The target is a winged helix-turn-helix transcriptional regulator from Verrucomicrobiaceae, or possibly one domain of it.

Target sequence: MSSSSRPCPALIARQASVFKALAHPGRMAMVHALADGPLPATQLATIAGCTPPTASRHLAVLRVAGVLRDERRGQQVFYHLSYPCVLSFAECIEHTEPDHQSSTPCCA

Starting nanobody, numbered sequentially along the chain: EVQLVESGGGQVETGGSLRLSCQASGSVSSIKFMAWFRQRPGKEREFVATIIISSGVTTYGSSVKGRFTISRDNAKSTVYLQMNSLKPEDTAVYYCYAGLKSGDSWGQGTQVTVSS

Predicted structure:
């Protein structure tokens, strides 16, 4: 049986978890803000228009999915995009109608 | 160092409109996003709207969504808040805010009064 004939289940699961983490307007606003460099949690809460506890949950969702990482700077935590390429799919959505060609899953 | 100067506040009747401006000066290239906050009488300062300077992505507080519009003019380093369908509960001091690469900056505020 060829090892390359089927998509890798772990890759598919990771891809799905990333898209689930991005499926919220507030989290997408945070991602756009981080395109220009790291920001602390308080500013990301403002950008998402949400309370500090809600922002903490959003940031945890994004961090667990590997979309962003944290960095401690003294008393503050700064967040960085780990996957800047997530912004590229927003451009794809702008240029593609909802009924677009099927994509091939990849484990290559 | 970034300085923020608000303008456009004043008194208006219920249902009216006002446009606030916030002009940034100094190290304006360090600004990542700008926002409006307001402090209503006897209340804590609350979020109104934000705009990410580079992308133009906006977010609104639930009490103003559909009535207020934040916009930017990057060439003038200015952010605007168009306030339509004003209500007495919109009476507040409105503050401009800038999120910087390191730190933030606040304006001194401009009073908006909506009379019934």
């Amino acid at each position: 049986m060829s090892s390359s004939s089927r998509p890798c289940p772990a890759l598919i699961a990771r891809q799905a978890s990333v898209f689930k983490a991005l499926a919220h307007p507030g989290r997408m606003a945070m991602v756009h803000a981080l395109a220009d460099g790291p920001l602390p949690a308080t500013q990301l809460a403002t950008i998402a228009g949400c309370t500090p506890p809600t922002a903490s949950r959003h940031l945890a969702v994004l961090r667990v999915a590997g979309v962003l990482r944290d960095e401690r700077r003294g008393q503050q935590v700064f967040y960085h995009l780990s996957y800047p390429c997530v912004l590229s799919f927003a451009e794809c959505i702008e240029h593609t109608e909802p009924d677009h060609q099927s994509s091939t899953p990849c484990c290559a | 160092e970034v300085q923020l100067v608000e303008s456009g506040g004043g008194q208006v009747e219920t249902g009216g409109s006002l446009r606030l401006s916030c002009q940034a000066s100094g190290s304006v290239s360090s600004i990542k996003f700008m926002a409006w906050f307001r402090q209503r009488p006897g209340k804590e300062r609350e979020f109104v709207a934000t705009i990410i300077i580079s992308s133009g992505v906006t977010t609104y507080g639930s009490s103003v969504k559909g009535r207020f519009t934040i916009s930017r003019d990057n060439a003038k380093s200015t952010v605007y808040l168009q306030m339509n369908s004003l209500k007495p509960e919109d009476t507040a001091v409105y503050y401009c805010y800038a999120g910087l690469k390191s730190g933030d900056s606040w304006g001194q505020g401009t009073q908006v009064t909506v009379s019934s």

All structures and binding effects described here were predicted by computation, not measured in a laboratory.

The first trial, F33A/V57T, ranked far lower than the starting design, which remained the baseline. The binder's Phe33, in CDR1, had packed against target Gln43, Thr46 and Ile47, and its Val57, in CDR2, against target Ala29 and His32. The variant had no reliable pose. Losing the aromatic ring was a plausible cause, although the polar threonine could also have contributed.

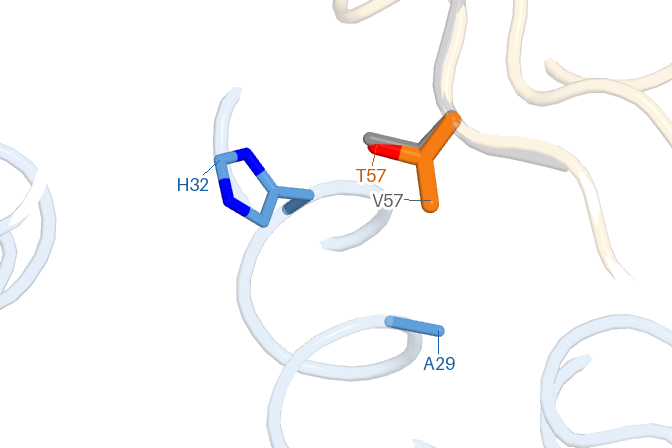
V57T laid onto the baseline pose beside target Ala29 and His32, with the old side chain gray, the new one orange and target residues blue. The close-ups each come from a single predicted structure, whose polar contacts are dashed; only those that persist from model to model count as bonds in the text.

T50S, in CDR2, left predicted affinity about the same and was not retained. Threonine had packed against target Ile47, whereas serine hydrogen-bonded to that residue's backbone. The polar contact may have offset the missing methyl group.

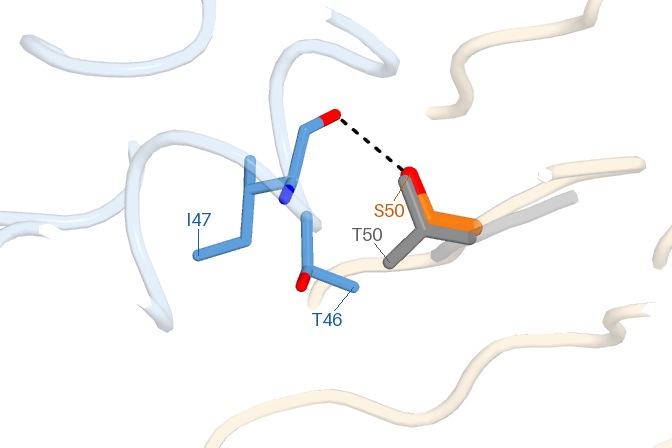
T50S with target Thr46 and Ile47.

With V57I/T59S, both in CDR2, predicted affinity fell sharply. Ile57 still met target His32 but no longer Ala29. Ser59 preserved threonine's hydrogen bond to the backbone of target Ile47 but gave up its packing against Ala48. Either loss could have mattered, and the baseline stood.

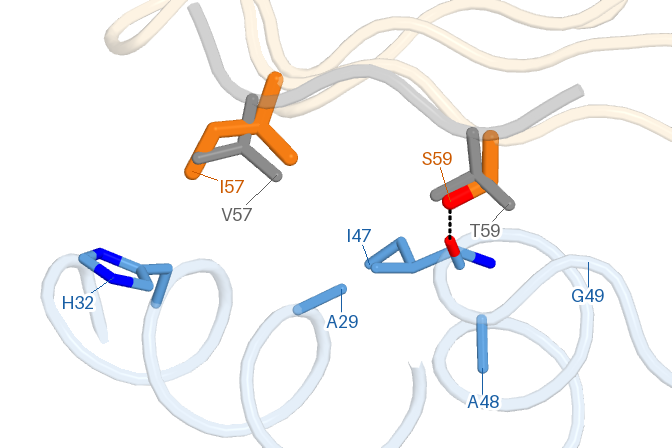
V57I/T59S with target Ala29, His32, Ile47, Ala48 and Gly49.

Y97R, at the base of CDR3, ranked lower and was dropped. Tyrosine had only grazed target Gln43, while arginine formed a hydrogen bond to target Thr46. However, the binder's Lys32 lost its hold on the target's Asp36 backbone and Leu39, and the Gly103 backbone let go of Gln43. The long, charged side chain may have gained its bond at its neighbors' expense.

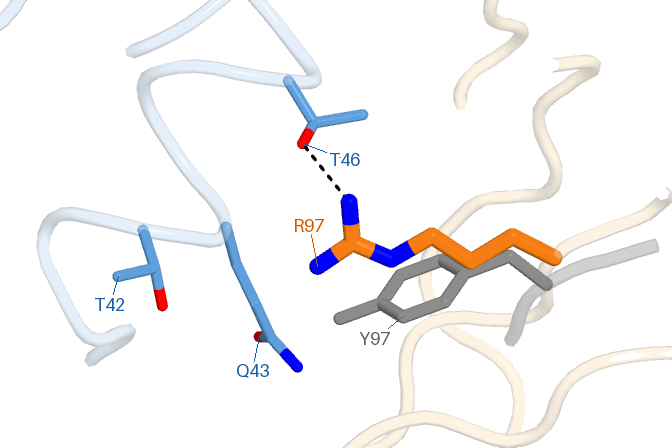
Y97R with target Thr42, Gln43 and Thr46.

Y97Q raised predicted affinity and became the baseline. Glutamine itself only brushed target Thr46, but the binder's Asp104 and the backbone of Leu100 now hydrogen-bonded to target Gln43, in place of the Gly103 bond. Some packing by binder Lys32 and Phe47 was lost. A smaller, neutral residue may have let CDR3 settle more favorably around Gln43.

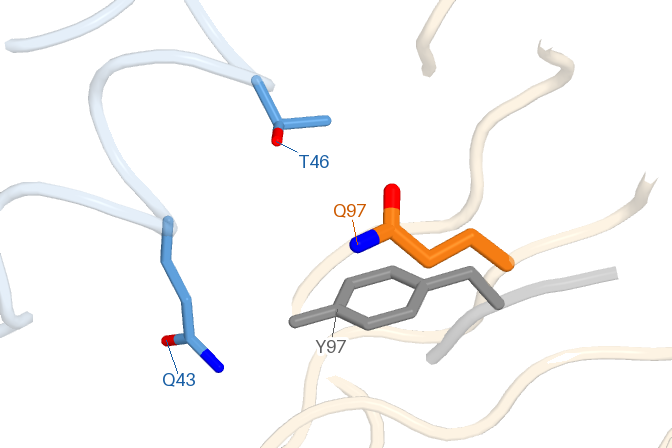
Y97Q with target Gln43 and Thr46.

The T59F variant was expected to be a weaker binder and was set aside. Phenylalanine spread across target Pro25, Gly26, Ala29 and Ile47 through Gly49, but could not make threonine's hydrogen bond. Binder Ile52 also lost its packing against target His32 and Ala33, and Lys32 its bond to Asp36. The broader contact apparently did not repay these losses.

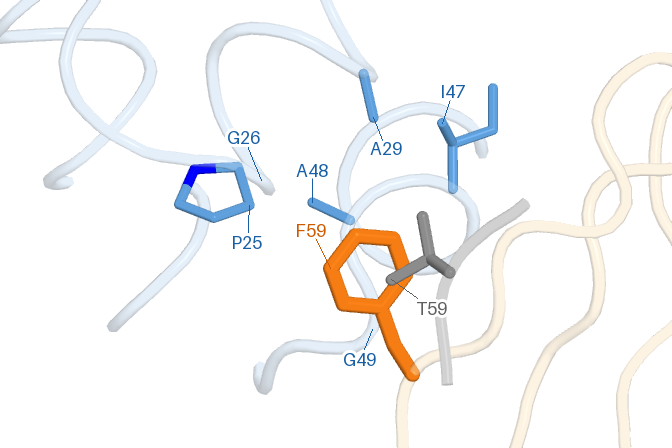
T59F with target Pro25, Gly26, Ala29, Ile47, Ala48 and Gly49.

A35H, at the end of CDR1, ranked far below the baseline and went no further. Alanine had made only marginal contact with target Thr46, and the variant could not be placed reliably. The light contact may have concealed a space too tight for a ring.

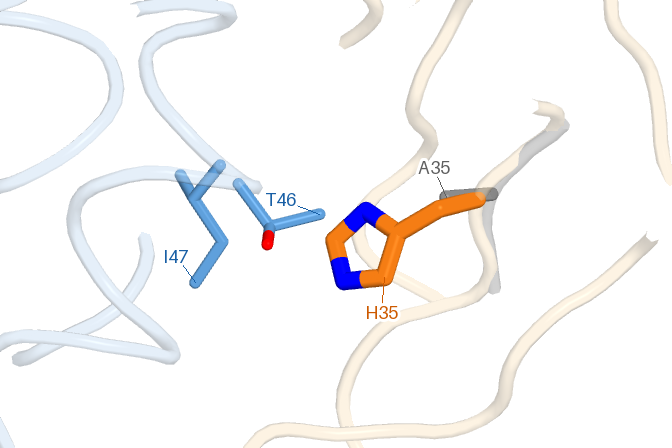
A35H laid onto the baseline pose beside target Thr46 and Ile47.

Predicted affinity rose with G103N/D104S, and this CDR3 pair was carried forward. Gly103 had by then scarcely reached target Gln43, whereas Asn103 bonded to it through the backbone, and Ser104 kept the hydrogen bond that aspartate had made to it. Binder Ser102 gained a backbone bond to target Gln76 and packing against Phe78. This suggested a better-seated loop, though neither replacement could be credited alone.

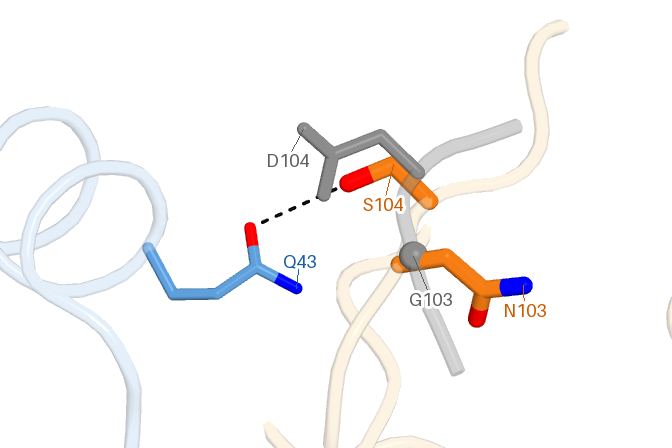
G103N/D104S with target Gln43.

For T59L, predicted affinity was much lower, so threonine stayed. Leucine packed against target Pro25 and Ala48 but lacked a hydroxyl for the Ile47 backbone, and binder Ser102 lost its bond to target Gln76. As with phenylalanine, hydrophobic bulk seemed a poor substitute for a small hydrogen-bonding side chain.

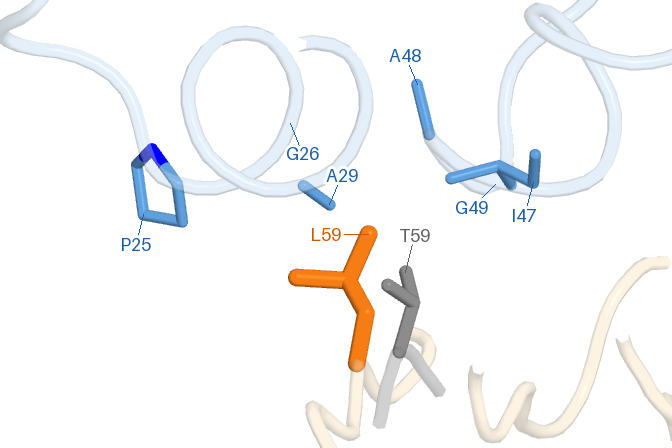
T59L with target Pro25, Gly26, Ala29, Ile47, Ala48 and Gly49.

Q97Y/S104E ranked far lower and was discarded. The restored tyrosine packed against target Thr46, but the longer, charged Glu104 found no stable partner where serine had bonded to Gln43. The bond from binder Ser102 to target Gln76 also disappeared. Binder Lys101 no longer lay near the similarly charged target Arg73, but any relief was evidently insufficient.

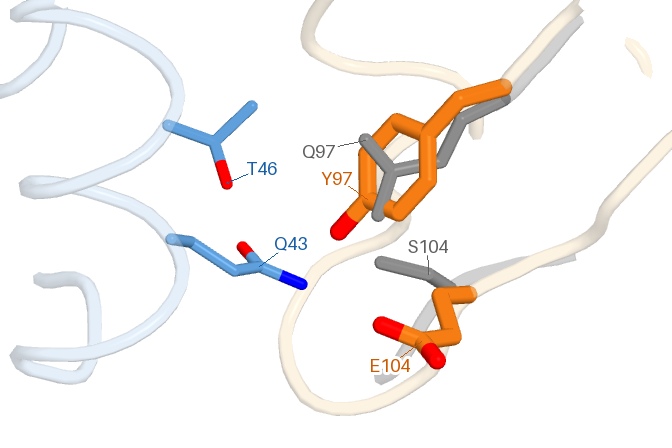
Q97Y/S104E with target Gln43 and Thr46.

K32R/L100Q was expected to be a stronger binder and took over as the baseline. In CDR1, Lys32 had bonded to the backbone of target Asp36. Arginine instead bonded to the backbones of Ala33 and Gly37 and packed against Asp36, Gly37 and Leu39. Its broad guanidinium group was chemically well suited to bridging carbonyls at a helix end. In CDR3, Gln100 kept leucine's backbone bond to target Gln43, while Lys101 gained packing against Phe78 and Ser102 lost its bond to Gln76. The contacts pointed toward arginine, but the replacements were not tested separately.

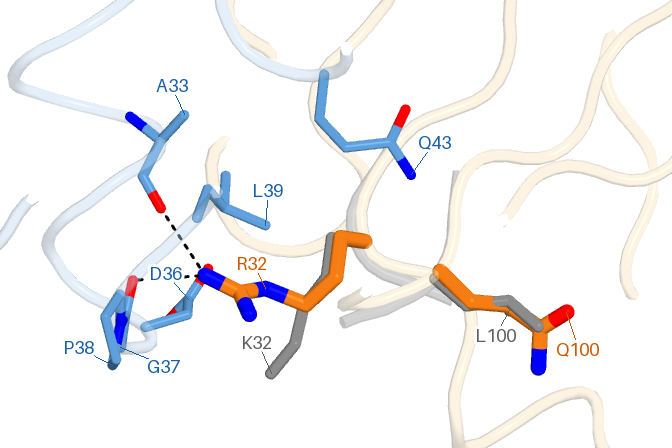
K32R/L100Q with target Ala33, Asp36, Gly37, Pro38, Leu39 and Gln43.

Q100F ranked about level with the baseline, and glutamine was kept. Both residues bonded to target Gln43 through the backbone, which may explain why such different side chains were tolerated. Binder Ser104 lost its bond to Gln43 without an evident penalty.

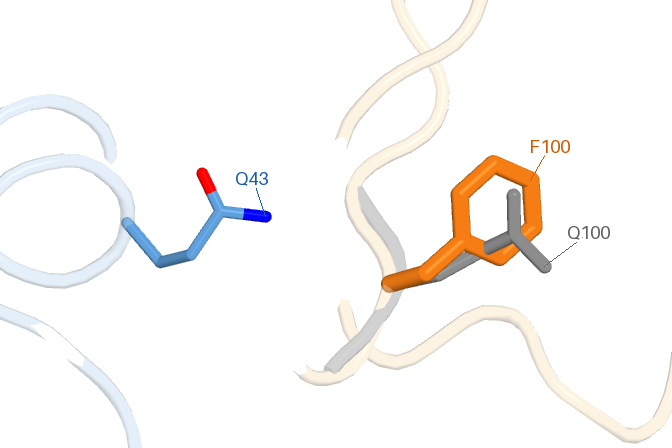
Q100F with target Gln43.

R32W lowered predicted affinity greatly and was not adopted. Tryptophan retained the packing against target Asp36, Gly37 and Leu39 and the bond to the Ala33 backbone, but not the bond to Gly37. With a single donor and no positive charge, it probably suited this carbonyl-rich site beside an aspartate less well than arginine.

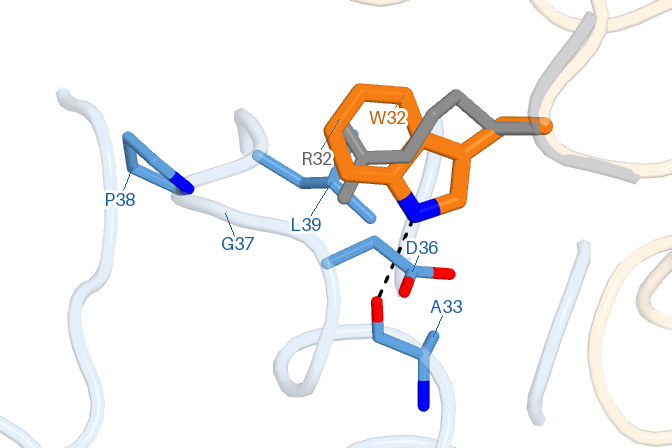
R32W with target Ala33, Asp36, Gly37, Pro38 and Leu39.

F33L/Q97Y also ranked far lower, leaving the baseline unchanged. No dependable pose emerged. Leucine may have been unable to cover target Gln43, Thr46 and Ile47 as phenylalanine had, but the return of tyrosine at position 97, already less favored than glutamine, obscured its share of the loss.

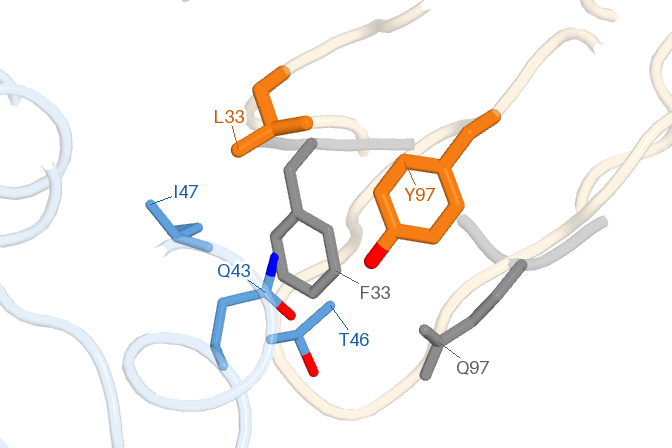
F33L/Q97Y with target Gln43, Thr46 and Ile47.

The CDR2 pair S54A/V57F was expected to be a much weaker binder and was not kept. Alanine lacked the hydroxyl with which Ser54 had bonded to target Asp36, while Phe57 packed against Ala29 and His32 just as valine had. The missing bond was the visible loss, although strain from the larger ring could not be excluded.

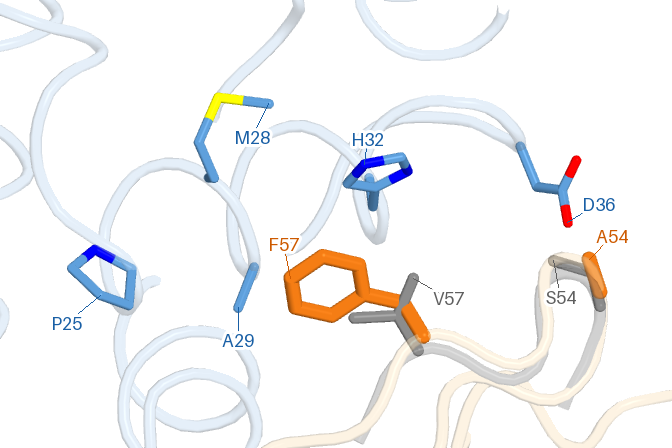
S54A/V57F with target Pro25, Met28, Ala29, His32 and Asp36.

Predicted affinity fell steeply with F33A/Q100L, and the baseline held. The variant had no credible pose. Since leucine at position 100 had supported the backbone bond to target Gln43 in earlier baselines, removal of the Phe33 ring was the likelier cause.

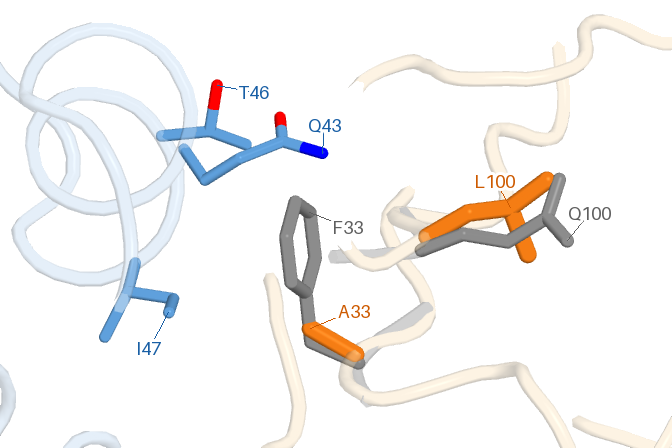
F33A/Q100L laid onto the baseline pose beside target Gln43, Thr46 and Ile47.

R32D/G99P ranked far lower and was not carried forward. Its pose was uncertain, so any explanation rested on chemistry. Aspartate could not donate arginine's hydrogen bonds and would bring negative charge near target Asp36. Gly99 had only skimmed target Gln43, but a rigid proline there could have distorted CDR3.

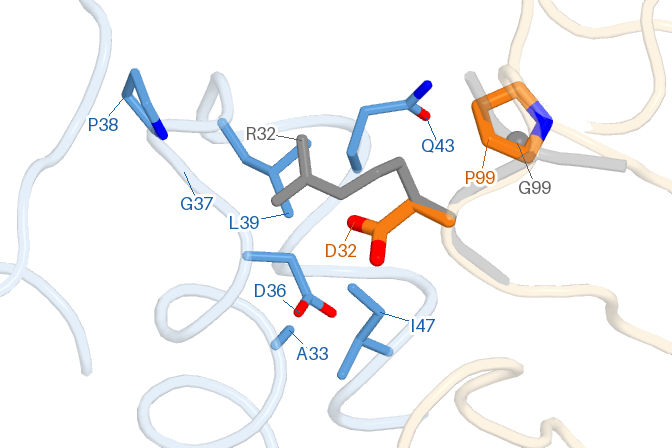
R32D/G99P laid onto the baseline pose beside target Ala33, Asp36, Gly37, Pro38, Leu39, Gln43 and Ile47.

The best design overall carried K32R/Y97Q/L100Q/G103N/D104S. It ranked far higher than the starting nanobody, and its interface was predicted with confidence.

Final sequence: EVQLVESGGGQVETGGSLRLSCQASGSVSSIRFMAWFRQRPGKEREFVATIIISSGVTTYGSSVKGRFTISRDNAKSTVYLQMNSLKPEDTAVYYCQAGQKSNSSWGQGTQVTVSS

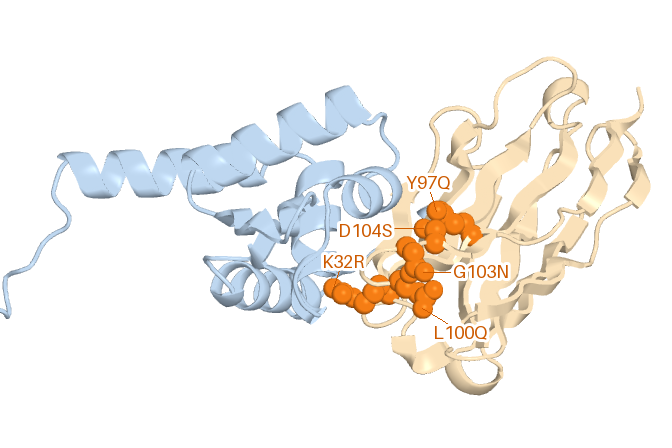
The final complex, with the target pale blue, the binder pale orange and side chains that differ from the start shown as orange spheres.

The predictions favored a binder that surrounded target Thr46 and Ile47 with well-fitted packing, supplied by Phe33, Thr50, Ile52 and framework Phe37. Every variant lacking Phe33 lost its pose, though each carried another replacement too. Around this center, the preferred residues were arginine at binder position 32 for the target's Ala33 and Gly37 carbonyls, serine at 54 for Asp36, valine at 57 for Ala29 and His32, and threonine at 59 for the Ile47 backbone and Ala48. In CDR3, they favored neutral glutamine at 97 and a loop that hydrogen-bonded to target Gln43 through Ser104 and the backbones of residues 100 and 103.

Position 100 tolerated a very different side chain, and position 50 a smaller one. The predictions argued against a ring at 35, large hydrophobic residues at 59, tryptophan at 32 and arginine at 97. Less certainly, because they were tested only in pairs, they also disfavored larger residues at 57, aspartate at 32, proline at 99 and glutamate at 104.